A nanobody against a bacterial four-helix bundle protein

The target is a bacterial four-helix bundle protein: MVKDFDELEVYKMAGELTRLVYSLTEEFPEKEKFNIVSQLRRAVASIGANIAEGYGRFHYKENVQFCRQARGSLAEVKHFLILSKELKYVPESKYLDFLEKYENLKIRLNNYIKSIGKRNI

The starting binder is a nanobody (VHH): QVQLQESGGGLVQAGGSLRLSCAASGSIVSDSRNGWYRQAPGKEREFVAAILSSGSIFYADSVKGRFTISRDNAKNTVYLQMNSLKPEDTAVYYCAVKDLRGGEKVYWGQGTQVTVSS

The predicted pose of the binder on its target:
């Protein structure tokens, strides 16, 4: 039985992705500190935050809406990682590590959203 | 424990094709990444292609459109179809399996030589 949001597998996976993105952006040029780094870190941290906030809502419809916001932030993270790879800030091997965690989180988040929706039908 | 054996390497003329195979002697785990890497003399090993644990496929920019990775689960075998080969593709090619469940251990094959002559 899940007791709180921090026991959710989707939340733990969001945390793993967040730590990876923070690590990757440590290597970015100083000129990006208040641009790509700031935007990337905000977006990736928002994934877990939205999952947590949705979990705290009593109404399943509200929970789903926050999880959809988390999914939007996940897509935004990928956008900035694509850009970062194109700008040569992230080598292909590191981008592969990101893509692995991104794809797995995307799948888990979609399944989590479906599970909430089924309970409300 | 996974043991990996590459085959299909050899000498080929520029513009030619080769198909590499990577046979696994143990079970390929469901939460794993299957990949191909290559190493030219005096260079670092570099990424070529992977099938992610999600099933998605990713290629290095240098090989996109020329190489195709595939997997036959019934044969426990991963393939790399290499078309339009160039001399810069000359390298030892390694297959790798990354187990994503515990510790993310990586298993490597022994490598197969690919030589592309002009």
């Amino acid at each position: 039985m899940v007791k709180d949001f921090d026991e959710l597998e989707v939340y733990k996976m969001a945390g793993e992705l967040t730590r990876l993105v923070y690590s990757l952006t440590e290597e970015f040029p100083e000129k990006e500190k208040f641009n790509i780094v700031s935007q990337l870190r905000r977006a990736v941290a928002s994934i877990g935050a939205n999952i947590a906030e949705g979990y705290g809502r009593f109404h399943y419809k509200e929970n789903v809406q926050f999880c959809r916001q988390a999914r939007g932030s996940l897509a935004e993270v990928k956008h900035f990682l694509i850009l970062s790879k194109e700008l040569k800030y992230v080598p292909e091997s590191k981008y592969l590590d990101f893509l692995e965690k991104y794809e797995n989180l995307k799948i888990r988040l979609n399944n989590y959203i479906k599970s909430i929706g089924k309970r409300n039908i | 424990q996974v043991q990996l054996q590459e085959s299909g390497g050899g000498l080929v003329q520029a513009g030619g094709s080769l198909r590499l195979s990577c046979a696994a002697s143990g079970s390929i785990v469901s939460d794993s990444r299957n990949g191909w890497y290559r190493q030219a003399p005096g260079k670092e090993r570099e990424f070529v292609a992977a099938i992610l644990s999600s099933g998605s496929i990713f290629y290095a920019d240098s090989v996109k459109g020329r190489f195709t990775i595939s997997r036959d689960n019934a044969k426990n075998t991963v393939y790399l179809q290499m078309n339009s080969l160039k001399p810069e593709d000359t390298a030892v090619y390694y297959c790798a399996v990354k187990d994503l469940r515990g510790g993310e251990k990586v298993y490597w094959g022994q490598g197969t030589q690919v030589t592309v002559s002009s």

The site is a helical, largely acidic surface running from target Glu92 to Ile107, joined by Glu9, Met13 and Glu16. At the start, binder Phe47, Ala50, Leu52 and Phe58 gather around target Leu96, while binder Arg33 and Lys98 pair with target Asp97. Numbering is sequential along each chain, not by an antibody scheme, and residues belong to the binder unless assigned to the target. Every structure and every effect on binding described here comes from calculation, not from experiment.

1. Serine 54 to threonine, in CDR2, increases predicted affinity. The serine only grazes the site, whereas threonine hydrogen-bonds to target Glu103 and rests against it. The added methyl group may help hold the hydroxyl toward the carboxylate. This design becomes the parent sequence, on which further changes are made.

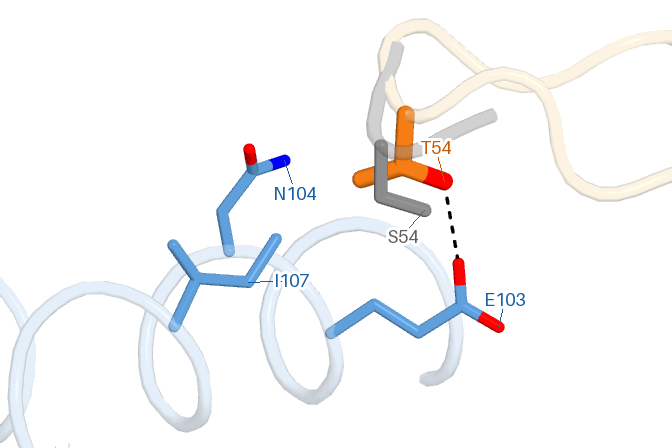
Serine 54 to threonine beside target Glu103, Asn104 and Ile107, with the old side chain gray, the new one orange and target residues blue. Only one of the repeated predictions is pictured each time, with dashes for its possible hydrogen bonds; the description keeps to bonds found in a majority of the models.

2. With arginine 33 to tyrosine in CDR1 and leucine 100 to methionine in CDR3, the design is predicted to bind better. Position 33 trades salt bridges to target Asp97 and Glu100 for packing against both and a hydrogen bond to the aspartate. Leu100 meets only target Glu100, but the longer methionine also reaches target Asp97 and Lys101, making a backbone hydrogen bond to the lysine. Either change could account for the gain, and both are kept.

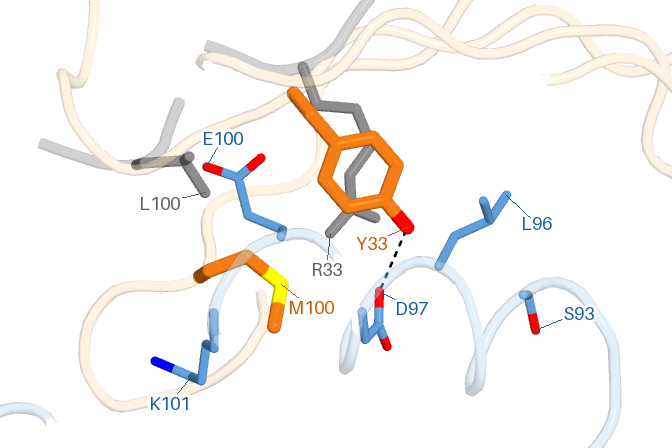
Arginine 33 to tyrosine and leucine 100 to methionine, with target Leu96, Asp97, Glu100 and Lys101.

3. Serine 53 to arginine and threonine 54 to serine, both in CDR2, sharply decrease predicted affinity. No reliable binding geometry emerges. In the parent sequence these residues hydrogen-bond to target Glu100, Glu103 and Asn104, a close network that may have no room for arginine.

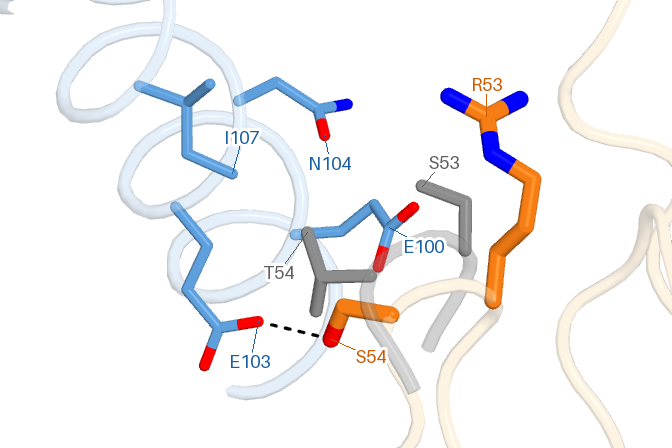
Serine 53 to arginine and threonine 54 to serine, near target Glu100, Glu103 and Asn104.

4. Isoleucine 28 to aspartate, in CDR1, is expected to give a much weaker binder. The isoleucine has no lasting contact with the target and the design cannot be placed with confidence, so contacts offer no explanation. A charge here might disturb the loop's shape.

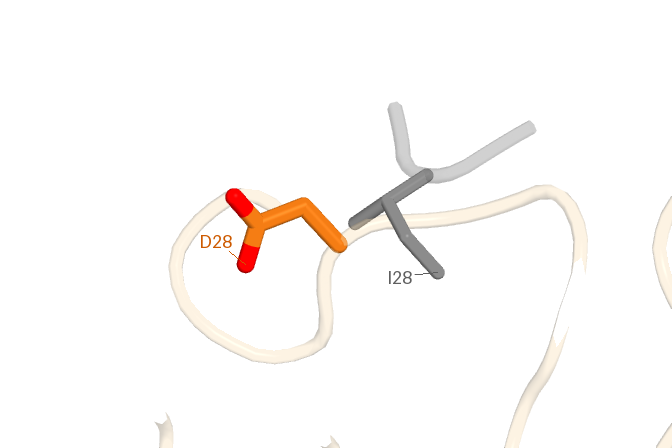
Isoleucine 28 to aspartate, overlaid on the parent pose, with no target residue close enough to draw.

5. Predicted affinity increases with tyrosine 33 to leucine. Leucine gives up target Asp97 but stays against target Leu96 and Glu100, suggesting that nonpolar packing can suffice here. Elsewhere, Leu52 reaches target Glu103, and Gly102 gains a backbone hydrogen bond to target Glu16. The change enters the parent sequence.

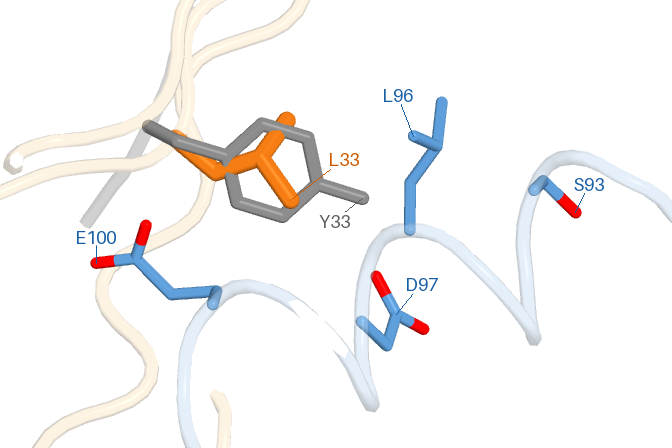
Tyrosine 33 to leucine, with target Ser93, Leu96, Asp97 and Glu100.

6. Aspartate 31 to serine in CDR1, with alanine 50 to leucine and leucine 52 to phenylalanine in CDR2, gives a design predicted to bind far worse. In the parent sequence Asp31 is peripheral, Ala50 lies near target Leu96, and Leu52 rests on target Leu99 and Glu103. Two larger side chains may crowd this patch, though no dependable complex is available to show it.

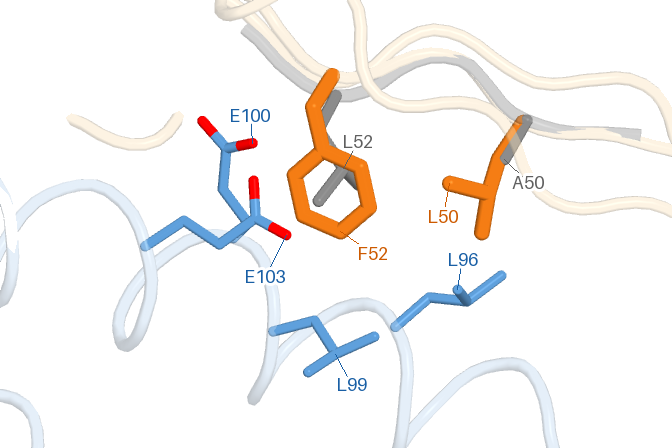
Leucine 52 to phenylalanine and alanine 50 to leucine, overlaid on the parent pose near target Leu96, Leu99 and Glu103.

7. Glutamate 104 to tyrosine, in CDR3, leaves predicted affinity essentially unchanged. The glutamate sits near the like charge of target Asp97, whereas tyrosine lies against that residue and hydrogen-bonds to it. The contacts do not explain why this friendlier pairing brings no gain, and the change is not kept.

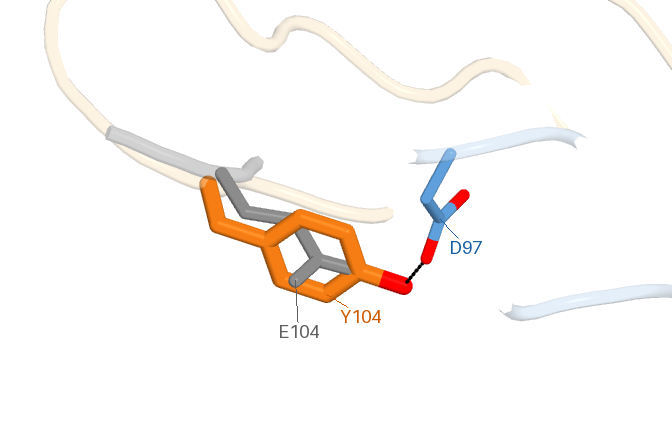
Glutamate 104 to tyrosine beside target Asp97.

8. A design combining leucine 33 to methionine, serine 53 to arginine and, in CDR3, glycine 102 to leucine is expected to be a far weaker binder. The nanobody shifts, putting Met33 against target Tyr55, Gly56 and Phe58. The hydrogen bonds of Ser53 and Gly102 disappear, perhaps because larger residues do not fit in their places.

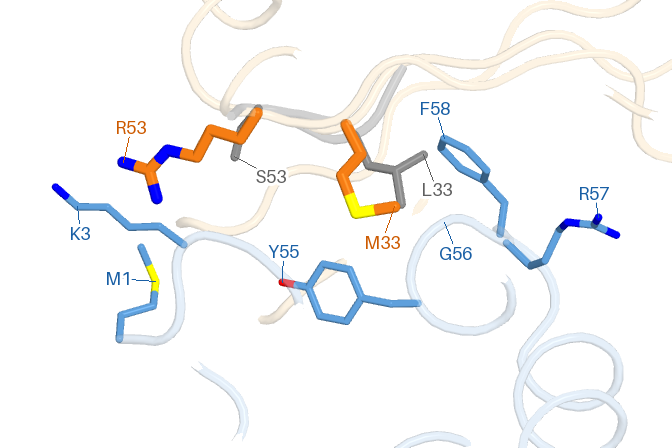
Leucine 33 to methionine and serine 53 to arginine, with the parent overlaid on the new pose near target Met1, Lys3, Tyr55 and Phe58.

9. Serine 32 to proline, in CDR1, greatly decreases predicted affinity. The serine only brushes target Glu100, yet the design has no well-defined placement. Proline restricts the backbone and removes an amide hydrogen, so it may distort the loop leading into position 33.

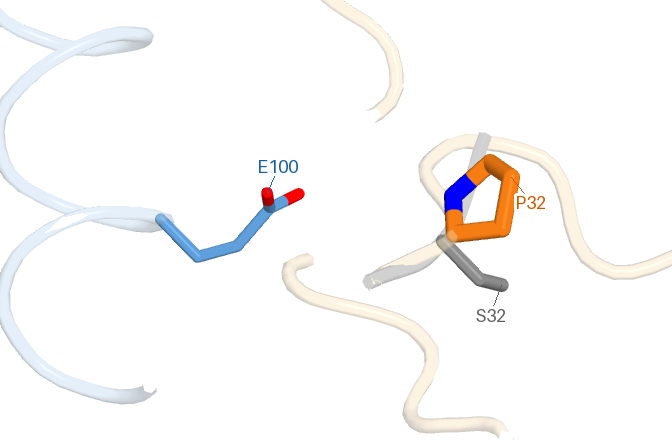
Serine 32 to proline, overlaid on the parent pose near target Glu100.

10. With isoleucine 28 to aspartate, threonine 54 to serine and methionine 100 to leucine, the nanobody is predicted to bind much worse. It adopts another pose, in which position 54 leaves target Glu103 for target Asp4, and position 100 moves to target Lys3. The aspartate, already unfavorable alone, probably contributes.

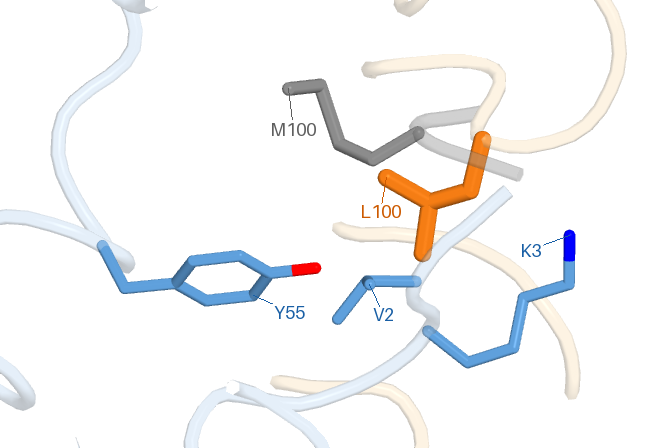
Methionine 100 to leucine, with the parent overlaid on the new pose near target Val2, Lys3 and Tyr55.

11. Methionine 100 to leucine, made alone, decreases predicted affinity steeply. Leucine keeps target Glu100 but loses target Asp97 and Lys101, and the bond from Gly102 to target Glu16 also goes. A new salt bridge from Glu104 to target Lys101 does not compensate. The flexible, unbranched methionine seems better able to lie along these charged side chains.

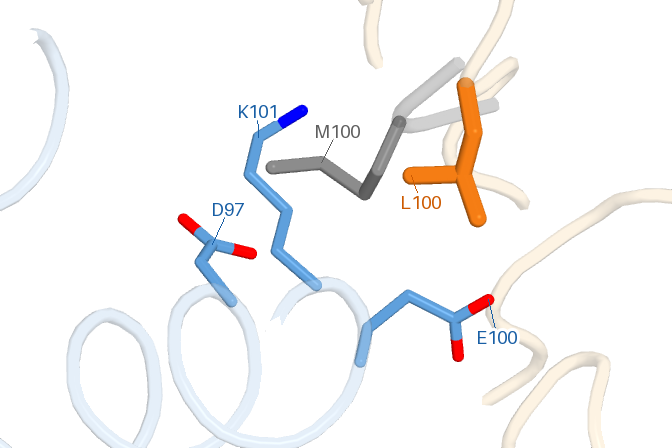
Methionine 100 to leucine, with target Asp97, Glu100 and Lys101.

12. Aspartate 31 to phenylalanine, with serine 56 to asparagine and phenylalanine 58 to alanine in CDR2, is expected to yield a much weaker binder. In the parent sequence Ser56 hydrogen-bonds to target Glu103, and Phe58 covers target Leu96 and Leu99. The new complex is too uncertain to interpret, and no single change can be blamed.

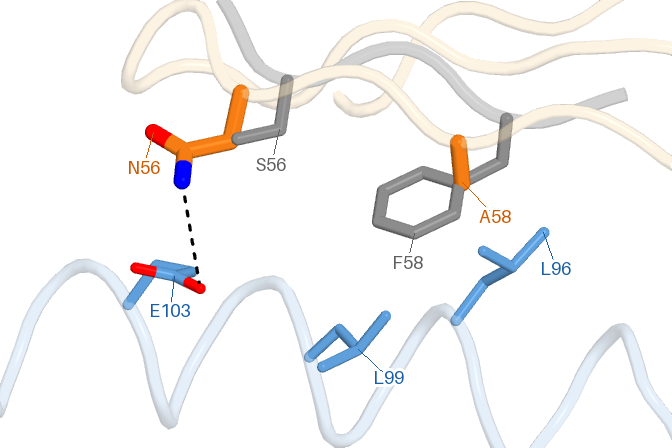
Phenylalanine 58 to alanine and serine 56 to asparagine, near target Leu96, Leu99 and Glu103.

13. Serine 56 to tryptophan and glycine 102 to methionine bring a large decrease in predicted affinity. The hydrogen bonds to target Glu103 and Glu16 vanish as the nanobody relocates, with Trp56 against target Phe5. Bulk at either position may be incompatible with the original fit.

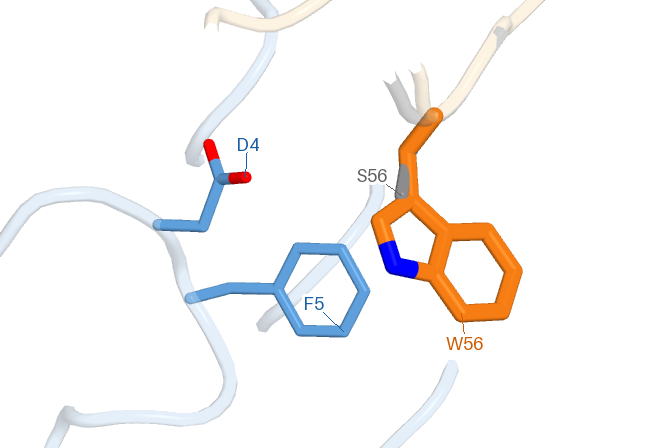
Serine 56 to tryptophan, with the parent overlaid on the new pose near target Asp4 and Phe5.

14. After serine 32 to asparagine and the CDR3 changes arginine 101 to phenylalanine and glycine 102 to arginine, the design is predicted to bind worse. Position 32 stays marginal, and Phe101 gains packing against target Glu100, Lys101 and Asn104. However, position 102 loses its bond to target Glu16, and Leu52 leaves target Glu103. These losses may outweigh the added surface.

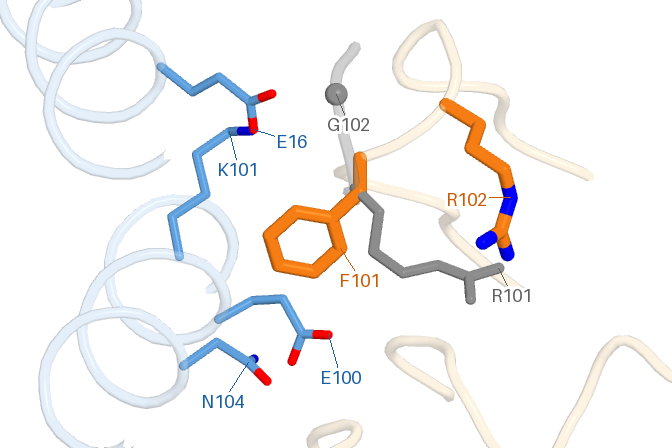
Arginine 101 to phenylalanine and glycine 102 to arginine, with target Glu16, Glu100, Lys101 and Asn104.

15. Aspartate 31 to threonine, leucine 33 to tyrosine and phenylalanine 58 to glycine are together expected to make a stronger binder. Thr31 has no steady contact but removes a negative charge near an acidic surface. Tyr33 hydrogen-bonds to both the side chain and backbone of target Asp97. Gly58 gives up packing on target Leu96 and Leu99, while Phe47 gains target Ser93 and Arg101 reaches target Glu9 and Glu16. Removing the ring may let the nanobody settle differently, which could explain why tyrosine fits here although design 5 favors leucine. All three changes join the parent sequence.

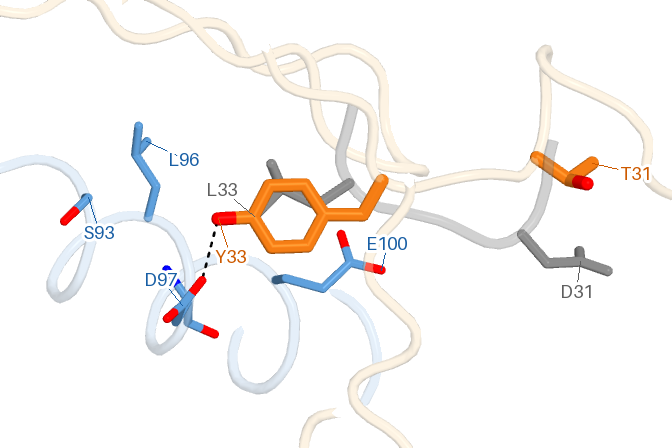
Leucine 33 to tyrosine and aspartate 31 to threonine, with target Ser93, Leu96, Asp97 and Glu100.

16. With tyrosine 33 to methionine, glycine 58 to tryptophan and methionine 100 to glutamine, predicted affinity decreases greatly. Trp58 covers target Tyr95, Leu96 and Leu99, and Gln100 hydrogen-bonds to target Asp97. Against this, the tyrosine's hydrogen bonds and the backbone bond to target Lys101 are lost, as are the contacts just gained by Phe47 and Arg101. Covering the nonpolar patch appears not to repay these losses.

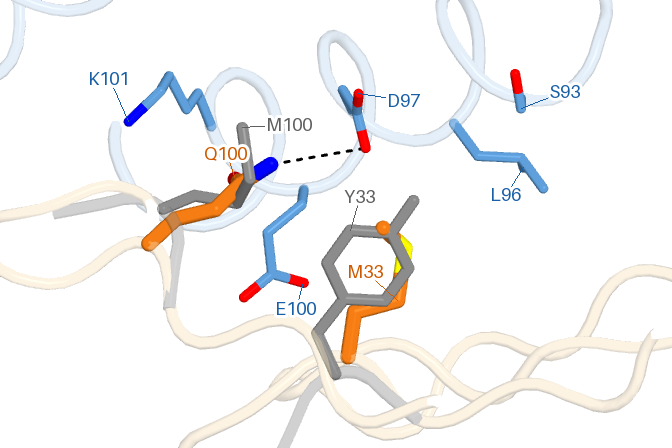
Tyrosine 33 to methionine and methionine 100 to glutamine, near target Leu96, Asp97, Glu100 and Lys101.

17. Tyrosine 33 to arginine, threonine 54 to serine and methionine 100 to leucine restore three starting residues, and the design is predicted to bind far worse. Arg33 forms a salt bridge with target Asp97, and Ser54 still hydrogen-bonds to target Glu103. All three positions lose packing, however, and Arg101 loses its salt bridge to target Glu9. One charge pair seems a poor substitute for close fit.

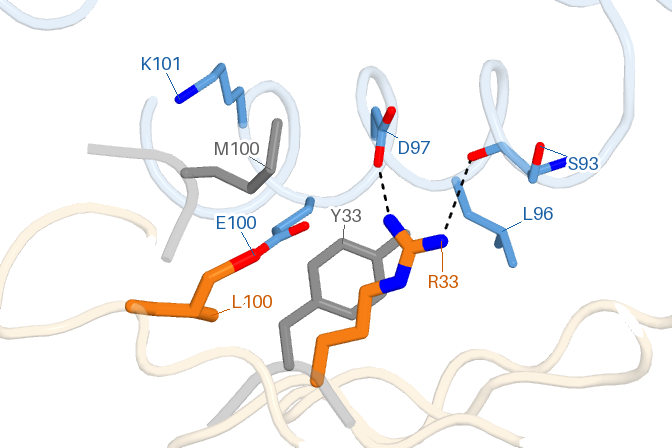
Tyrosine 33 to arginine and methionine 100 to leucine, with target Ser93, Asp97, Glu100 and Lys101.

18. Glycine 58 to serine is expected to produce a much weaker binder. Serine adds a hydrogen bond to target Glu92, but the Phe47 and Arg101 contacts gained in design 15 disappear again. Even a small side chain may prevent the seating that glycine allows.

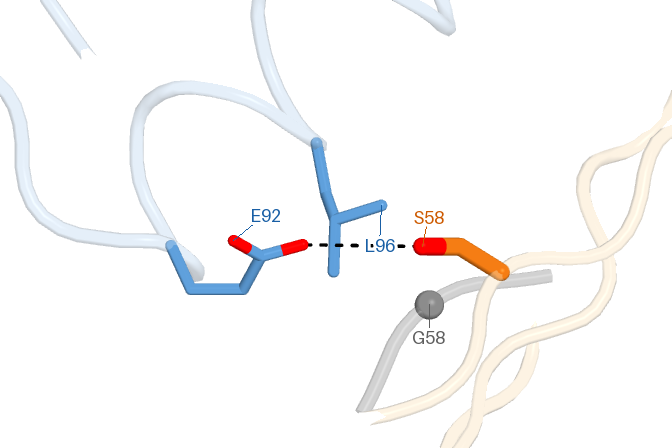
Glycine 58 to serine, near target Glu92 and Leu96.

19. Threonine 54 to glycine decreases predicted affinity. Without a side chain, the position loses its hydrogen bond and packing with target Glu103, and Ser53 releases target Asn104, although Leu52 gains target Leu96. Threonine probably steadies its neighbor as well as making its own contacts.

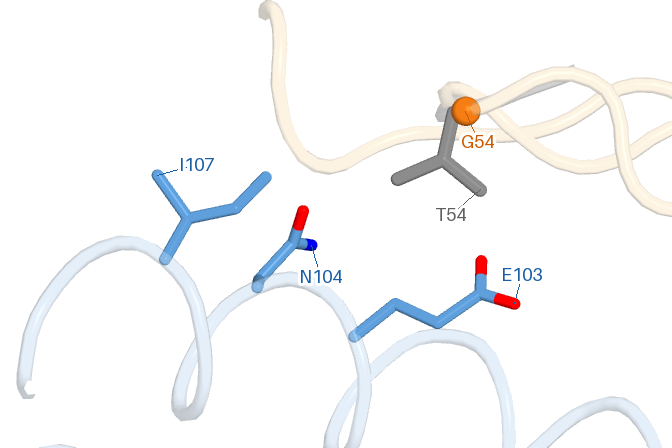
Threonine 54 to glycine, with target Glu103, Asn104 and Ile107.

Design 15 is the best overall and is predicted to bind far better than the starting nanobody, with a confidently modelled interface. It differs from the start by Thr31, Tyr33, Thr54, Gly58 and Met100.

Its sequence is: QVQLQESGGGLVQAGGSLRLSCAASGSIVSTSYNGWYRQAPGKEREFVAAILSTGSIGYADSVKGRFTISRDNAKNTVYLQMNSLKPEDTAVYYCAVKDMRGGEKVYWGQGTQVTVSS

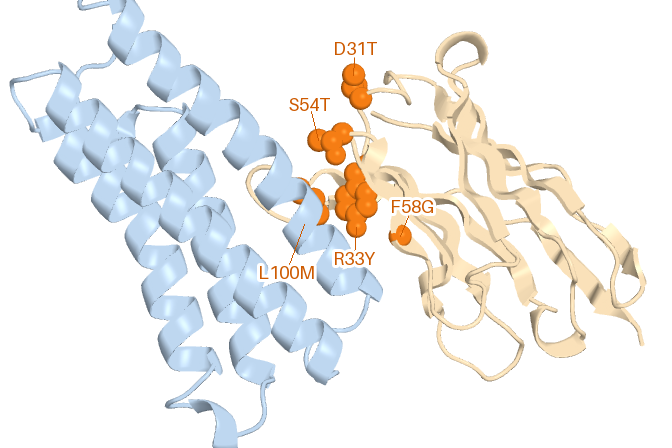
The whole final complex, with the target pale blue, the binder pale orange and side chains that differ from the start as orange spheres.

Against this target, the predictions favor close packing and short hydrogen-bonding side chains along the helix from target Leu96 to Asn104. Single changes support methionine over leucine at binder position 100, and threonine over serine or glycine at 54, flanked by the small hydroxyls of Ser53 and Ser56. Position 33 does best with an uncharged residue lying on target Leu96 and Glu100, either leucine or tyrosine according to context. Phe47 and Leu52 supply further packing, while Lys98 pairs with target Asp97 and Arg101 with target Glu9 and Glu16, the latter arrangement apparently helped by glycine at 58.

The predictions disfavor aspartate at binder position 28, proline at 32 and serine in place of Gly58. Bulky residues at 53, 56 and 102, or at 50 and 52 together, also look unfavorable, though only combined changes test them. An added hydrogen bond or salt bridge does not by itself raise predicted affinity, especially when it costs contacts elsewhere.